# Side-chain swaps in a minibinder against a Brassica MATH domain-containing protein

Target, from a Brassica MATH domain-containing protein: MKHLHRHEKEVINGFILDPSQTTIAKWIFTHYPETAVHVQSQDLALRTKDMNVLLHIFETLSYKKSCDISEAQLRYVSDNLSYLKRAGFKVEWLRAKFDDVSLNACEARIVKLKEEVKKQEQMVSYLKDMLKYEEAKLKKL

Starting minibinder, 69 residues: GPVEQLESIHKKLFDILWFSGDKDEARAVRKEFNDFLKNVDVSGVSDADKQRMKDLIAQIRMLIGNLLN

The predicted pose of the binder on its target:
Amino acid sequence: MKHLHRHEKEVINGFILDPSQTTIAKWIFTHYPETAVHVQSQDLALRTKDMNVLLHIFETLSYKKSCDISEAQLRYVSDNLSYLKRAGFKVEWLRAKFDDVSLNACEARIVKLKEEVKKQEQMVSYLKDMLKYEEAKLKKL
Amino acid sequence: GPVEQLESIHKKLFDILWFSGDKDEARAVRKEFNDFLKNVDVSGVSDADKQRMKDLIAQIRMLIGNLLN
């Protein structure tokens, strides 16, 4: 008799999930029960691949700070949300969270840029004072 | 036990992030988490449960960072 590890995957609602994903998937199915009801494919492998994309997006939006999400990652999430919709997933709730995260990321970049502009303006002001001082010295010659 | 306490904290933060967004509630849960870390005793905790605790602690820190930063 083979001894199997606790790493055994489970089939939940027509998706093959790792034990690590089961809690998150059940949370999604509880709070957004329409998410996977109309998924077009009946191929277990394809359904699972697409659900893994959804779970990856969900984890990214949950665990990454808005200021840490790159423009490339935002594009990746947006493109895959469009793909999941075409595959029959109802992901408007996930798109709404993505839109909030995208706005917050933009706002964080604006704050950071304003701070950098202020630092550069202070440096310019300092350099202008130093220039004026040296010009005054030269005029006394 | 300590795993169940961390699971409770993790769920509270997860629900706040996706539903309420209430930062005062998140700060209260952050205090709960910090108090847990200050007082936790792992001497009777299995190696498997210690690993689960490490994973939960990392996830809780990420959720707190997302909610409050």

The site was a mostly helical surface, rich in aromatic residues. Binder helix 1 laid F14, W18 and F19 against a patch that included target W27, Y32, F58 and W93. Binder helix 3 ran past target S62 and Y63 to the loop at K64 and K65.

Nothing was tested at the bench: the structures and the changes in binding were all computed. Each mutant was built on the best design so far, called the baseline, and compared with it.

## 1. N66->W

With N66->W, the binder was predicted to hold the target less firmly. On helix 3, N66 had hydrogen-bonded to the backbone of target L61, S62 and K64. Tryptophan lay against target Y63, K64 and K65 and bonded to the Y63 backbone instead. The added surface apparently could not replace the small amide's bonds.

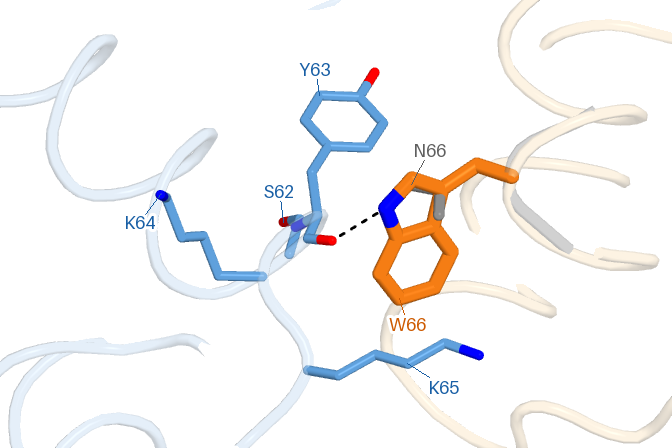
N66->W near target S62, Y63, K64 and K65, with the old binder laid onto the new pose (old side chain gray, new orange, target residues blue). Throughout, dashed lines are the polar contacts of just the one model drawn; the text goes by what most predictions agree on, which may be fewer bonds.

## 2. L63->Y

Following L63->Y, the target was expected to be bound far worse than by the baseline. Binder L63 had rested on target S62 and Y63, and the mutant could not be placed reliably. A long phenol may not have fitted the leucine's space.

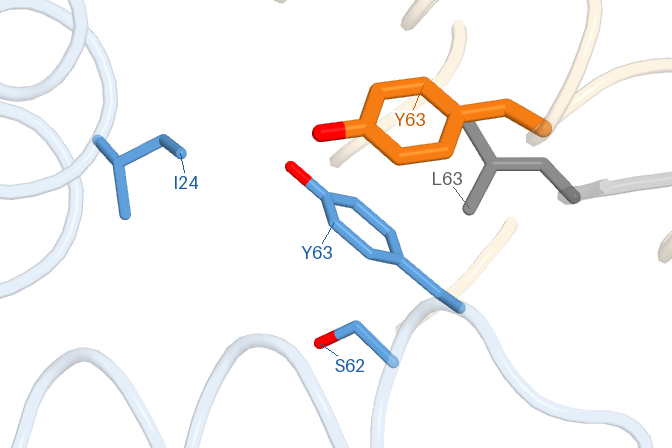
Binder swap L63->Y beside target I24, S62 and Y63.

## 3. F14->W

There was reason to expect that F14->W made binding much weaker. On helix 1, F14 had sat among target W27, F58, S62 and Y63. No trustworthy pose emerged, so crowding by the larger indole was only a plausible explanation.

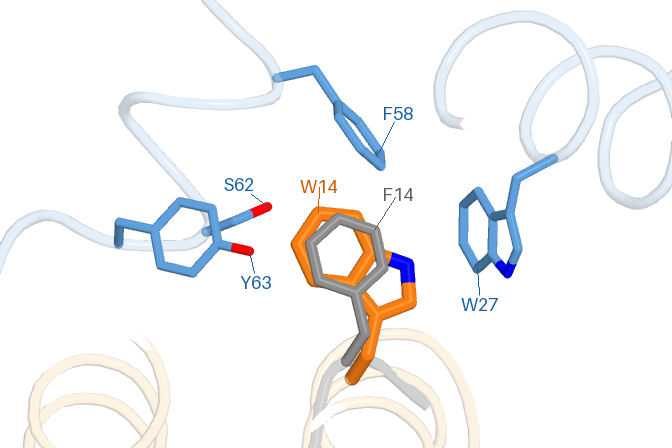
F14->W among target W27, F58, S62 and Y63.

## 4. M62->F

With M62->F, the modelled binder held the target far less firmly. M62 had leaned from helix 3 onto target Y63. The mutant's placement was uncertain, but a rigid ring may have been unable to adapt as methionine could.

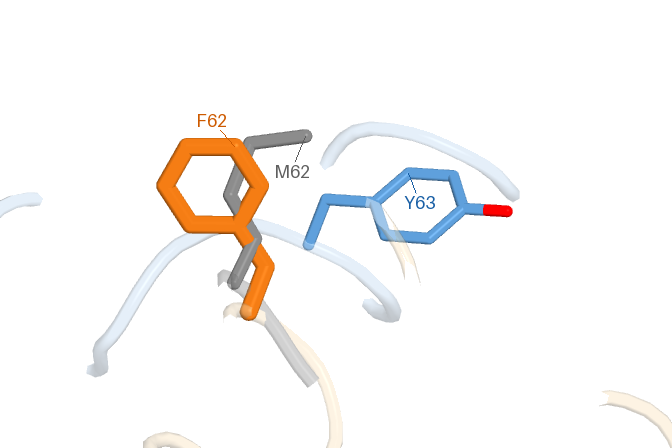
M62->F next to target Y63.

## 5. L17->Q

After L17->Q, predicted binding fell below the baseline's. On helix 1, L17 had touched target S62 and K97. Glutamine kept the K97 contacts and bonded to the S62 backbone, but binder F14, W18 and N66 each lost contact elsewhere. Nonpolar packing seemed more useful here than the new hydrogen bond.

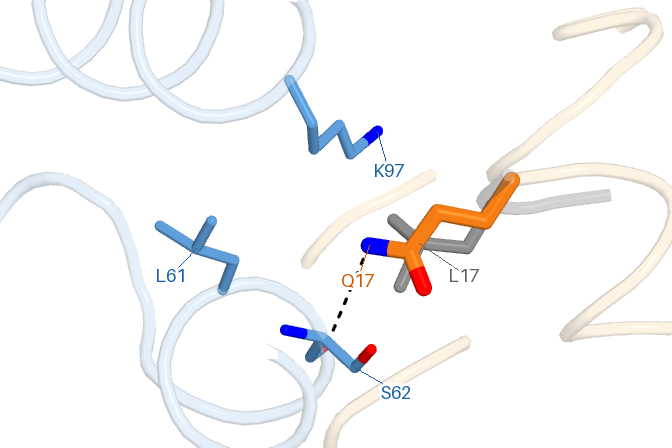
L17->Q with target L61, S62 and K97.

## 6. F14->Y, G65->E and N66->H

Together, F14->Y, G65->E and N66->H were expected to make binding neither stronger nor weaker. Y14 lay against target I24, W27 and F58, while E65 found no lasting partner. H66 traded the asparagine's backbone bonds for contact with target Y63. Gains and losses may have cancelled, and the swaps were not kept.

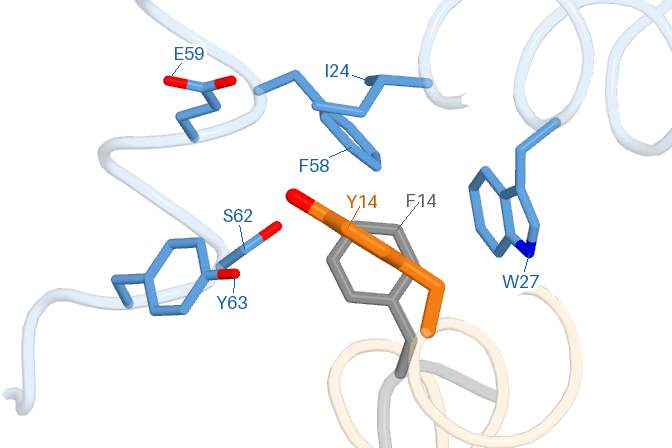
F14->Y amid target I24, W27, F58, S62 and Y63.

## 7. Q59->I

With Q59->I, the binder's computed hold on the target was less firm. Both side chains reached from helix 3 to target Y63, so the contacts did not explain the loss.

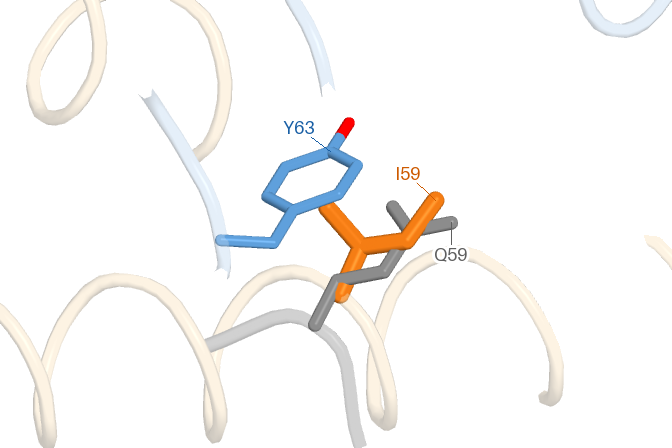
Q59->I beside target Y63.

## 8. N66->D

Following N66->D, the target was predicted to be bound far worse than by the baseline, with no dependable pose. Aspartate has nearly the shape of asparagine, but its charged side chain cannot donate hydrogen bonds. That suggested N66 had served as a donor to the target's backbone carbonyls.

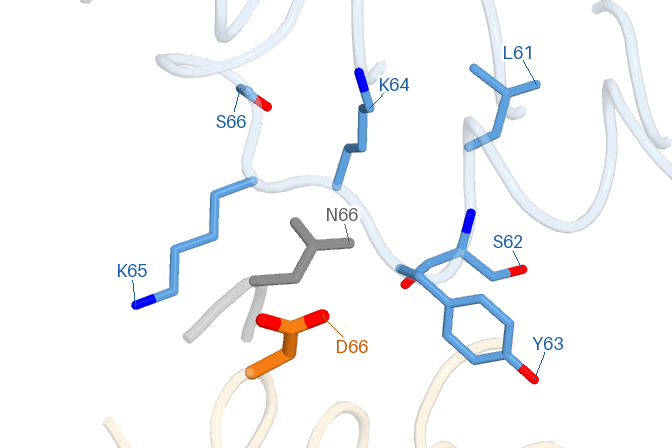
N66->D alongside target L61 through S66.

## 9. W18->Y

The expectation for W18->Y was much weaker binding. W18 had reached from helix 1 into a pocket of target W27, F58, L61, W93, L94 and K97, and had hydrogen-bonded to S62. The mutant had no convincing placement; perhaps its hydroxyl was costly to bury among those largely nonpolar walls.

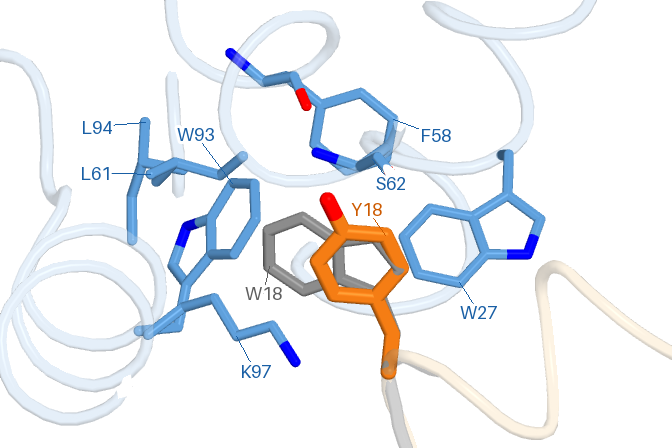
W18->Y laid onto the earlier design's pose, among target W27, F58, L61, W93 and K97.

## 10. L17->F

With L17->F, the binder was predicted to grip the target much less firmly. Its position was too uncertain to read contacts from. Since phenylalanine is also hydrophobic, the space by target S62 and K97 probably demanded a particular size or shape.

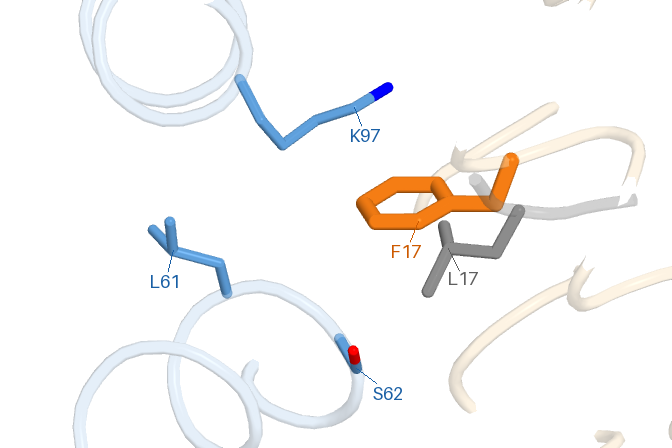
L17->F near target L61, S62 and K97.

## 11. L17->G

Following L17->G, modelled binding was worse than the baseline's. Glycine only grazed target K97 and gave up the contact with S62, while binder N66 lost its bond to target K64. New contacts, including a salt bridge from binder E4 to target R6, apparently did not compensate.

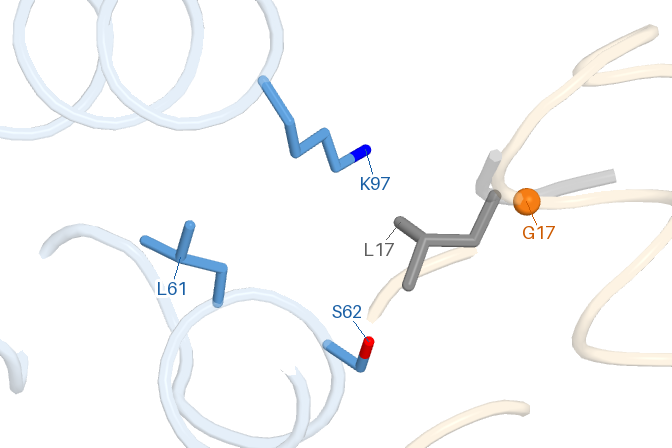
L17->G facing target L61, S62 and K97.

## 12. K11->F, W18->F and G65->Q

There was reason to expect that K11->F, W18->F and G65->Q together made binding much stronger, and this mutant became the baseline. On helix 1, K11 had lacked a steady partner, whereas F11 spread across target T23, K26, W27 and T30. F18 stayed against target W27, F58, W93 and K97 but lost the indole's bond to S62. Q65, like the glycine, only brushed target K65. The added packing at position 11 was a likely contributor, although that swap was never tried alone.

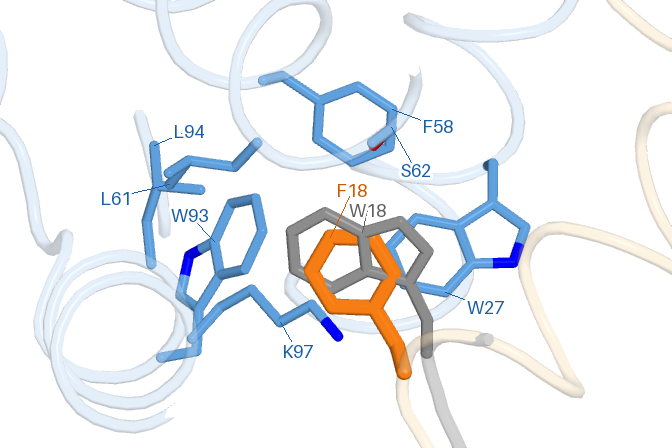
W18->F with target W27, F58, S62, W93 and K97.

## 13. F11->W

With F11->W, the binder was computed to hold the target about as firmly, so F11 stayed. Tryptophan covered target K26, W27 and T30 but no longer T23. This surface seemed to accept either ring without rewarding extra size.

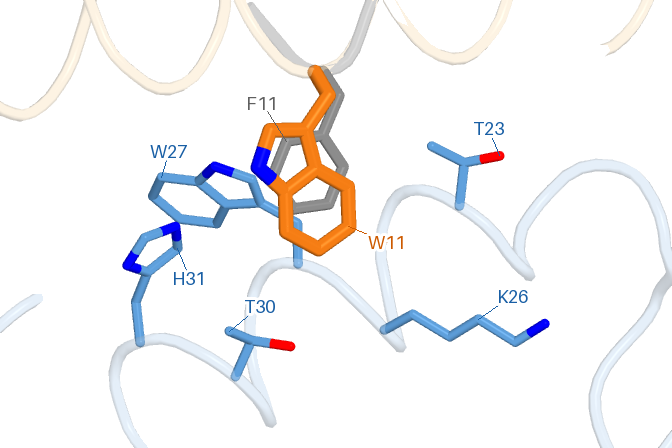
F11->W near target T23, K26, W27 and T30.

## 14. L17->N

After L17->N, the target was expected to be bound less well than by the baseline. The backbone hydrogen bond to target K97 survived, but the packing against S62 and K97 disappeared, as did binder N66's bond to target K64. Asparagine was probably too short and polar to stand in for leucine.

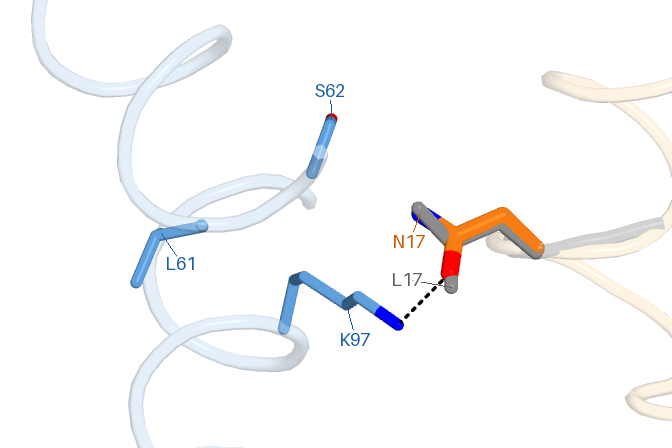
L17->N beside target L61, S62 and K97.

## 15. F14->Y

On its own, F14->Y was predicted to weaken binding. Tyrosine kept most of the old packing and hydrogen-bonded to target Y63. However, binder Q59 lost its own bond to that residue, and N66 lost its bond to target K64. The hydroxyl may have disturbed more than it added.

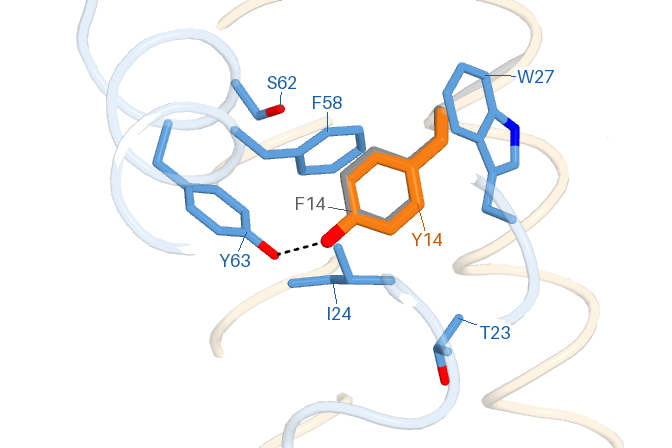
F14->Y among target I24, W27, F58 and Y63.

## 16. H10->M

With H10->M, the modelled binder held the target more firmly, and the swap was carried forward. Methionine kept this helix 1 position against target T23 but gave up histidine's hydrogen bond to target Y63. Binder E7 gained a bond to target T23, and Q59 one to the backbone of target S20, while binder F14 left target S62 and Y63. The flexible side chain may have let the helices settle differently.

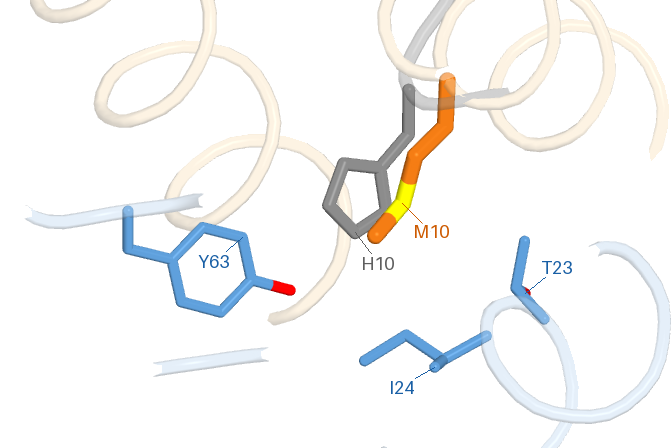
H10->M with target T23, I24 and Y63.

## 17. F18->I, R52->L and M62->N

Following F18->I, R52->L and M62->N, predicted binding was far worse than the baseline's. I18 still touched target W27 and K97 but no longer reached F58 or W93. On helix 3, L52 lay against target P19 without arginine's hydrogen bonds to P19, T22 and T23, and N62 stayed on target Y63. An underfilled pocket and the missing bonds were both plausible causes, and could not be separated.

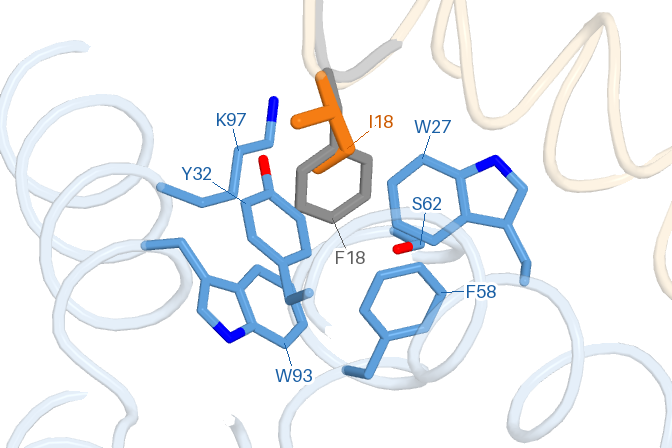
F18->I near target W27, F58, W93 and K97.

## 18. F14->L

There was reason to expect stronger binding from F14->L, which joined the baseline. Leucine kept target W27 and F58 and let go of I24. Binder M10 now reached target Y63, binder L56 met target T23, and N66 regained its bond to the target K64 backbone. A smaller hydrophobic residue may have allowed its neighbours to close in.

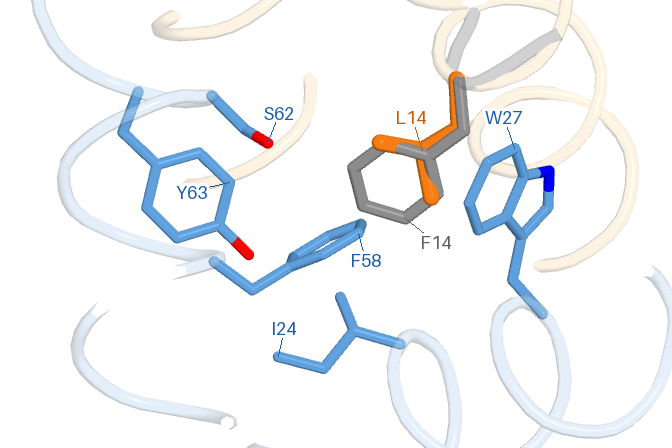
F14->L amid target I24, W27, F58 and Y63.

## 19. Q65->G

With Q65->G, the binder was predicted to hold the target about as firmly, and Q65 was retained. Either residue made only glancing contact with target K65. This reversal suggested that G65->Q had contributed little to mutant 12.

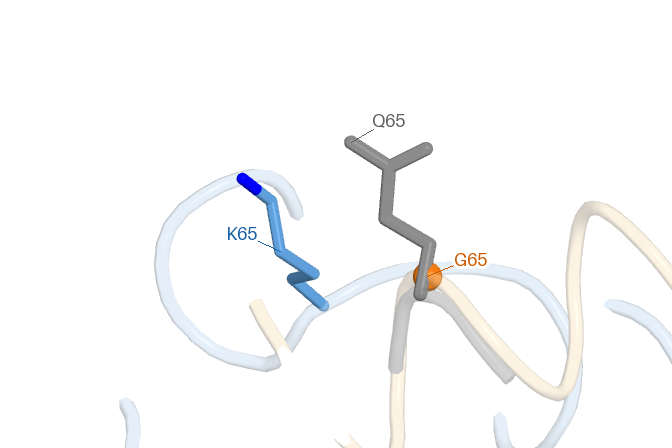
Q65->G next to target K65.

## What the predictions favored

The best design was mutant 18, carrying H10->M, K11->F, F14->L, W18->F and G65->Q. Its predicted binding was far better than the starting design's, and its interface was modelled with confidence.

Final sequence: GPVEQLESIMFKLLDILFFSGDKDEARAVRKEFNDFLKNVDVSGVSDADKQRMKDLIAQIRMLIQNLLN

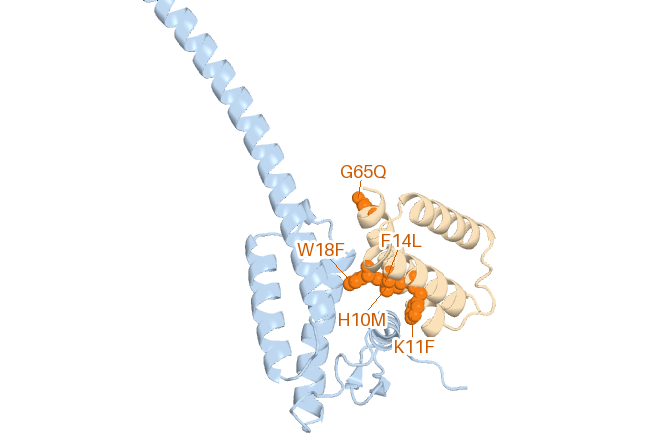
The whole final complex, with the target pale blue, the binder pale orange and the side chains that differ from the start as orange spheres.

On binder helix 1, the predictions favored a hydrophobic face built around target W27 and F58. Position 11 took phenylalanine or tryptophan, and position 10 did better with methionine than histidine. Position 14 preferred leucine, while larger rings lost ground as single swaps. Position 18 accommodated phenylalanine or tryptophan reaching target F58 and W93, and L17 beat every replacement tried. Binder E7, D15 and F19 also contacted the target but were never varied.

On helix 3, the predictions favored keeping Q59, M62 and L63 around target Y63, with the N66 amide bonding to the target backbone. Position 65 mattered little.

The swaps to avoid were aromatic rings at binder positions 17, 62 and 63, polar residues or glycine at 17, tyrosine at 18, isoleucine at 59, and aspartate or tryptophan at 66. In these models, well-fitted nonpolar side chains generally did better than added bulk or a new hydrogen bond that disrupted existing contacts.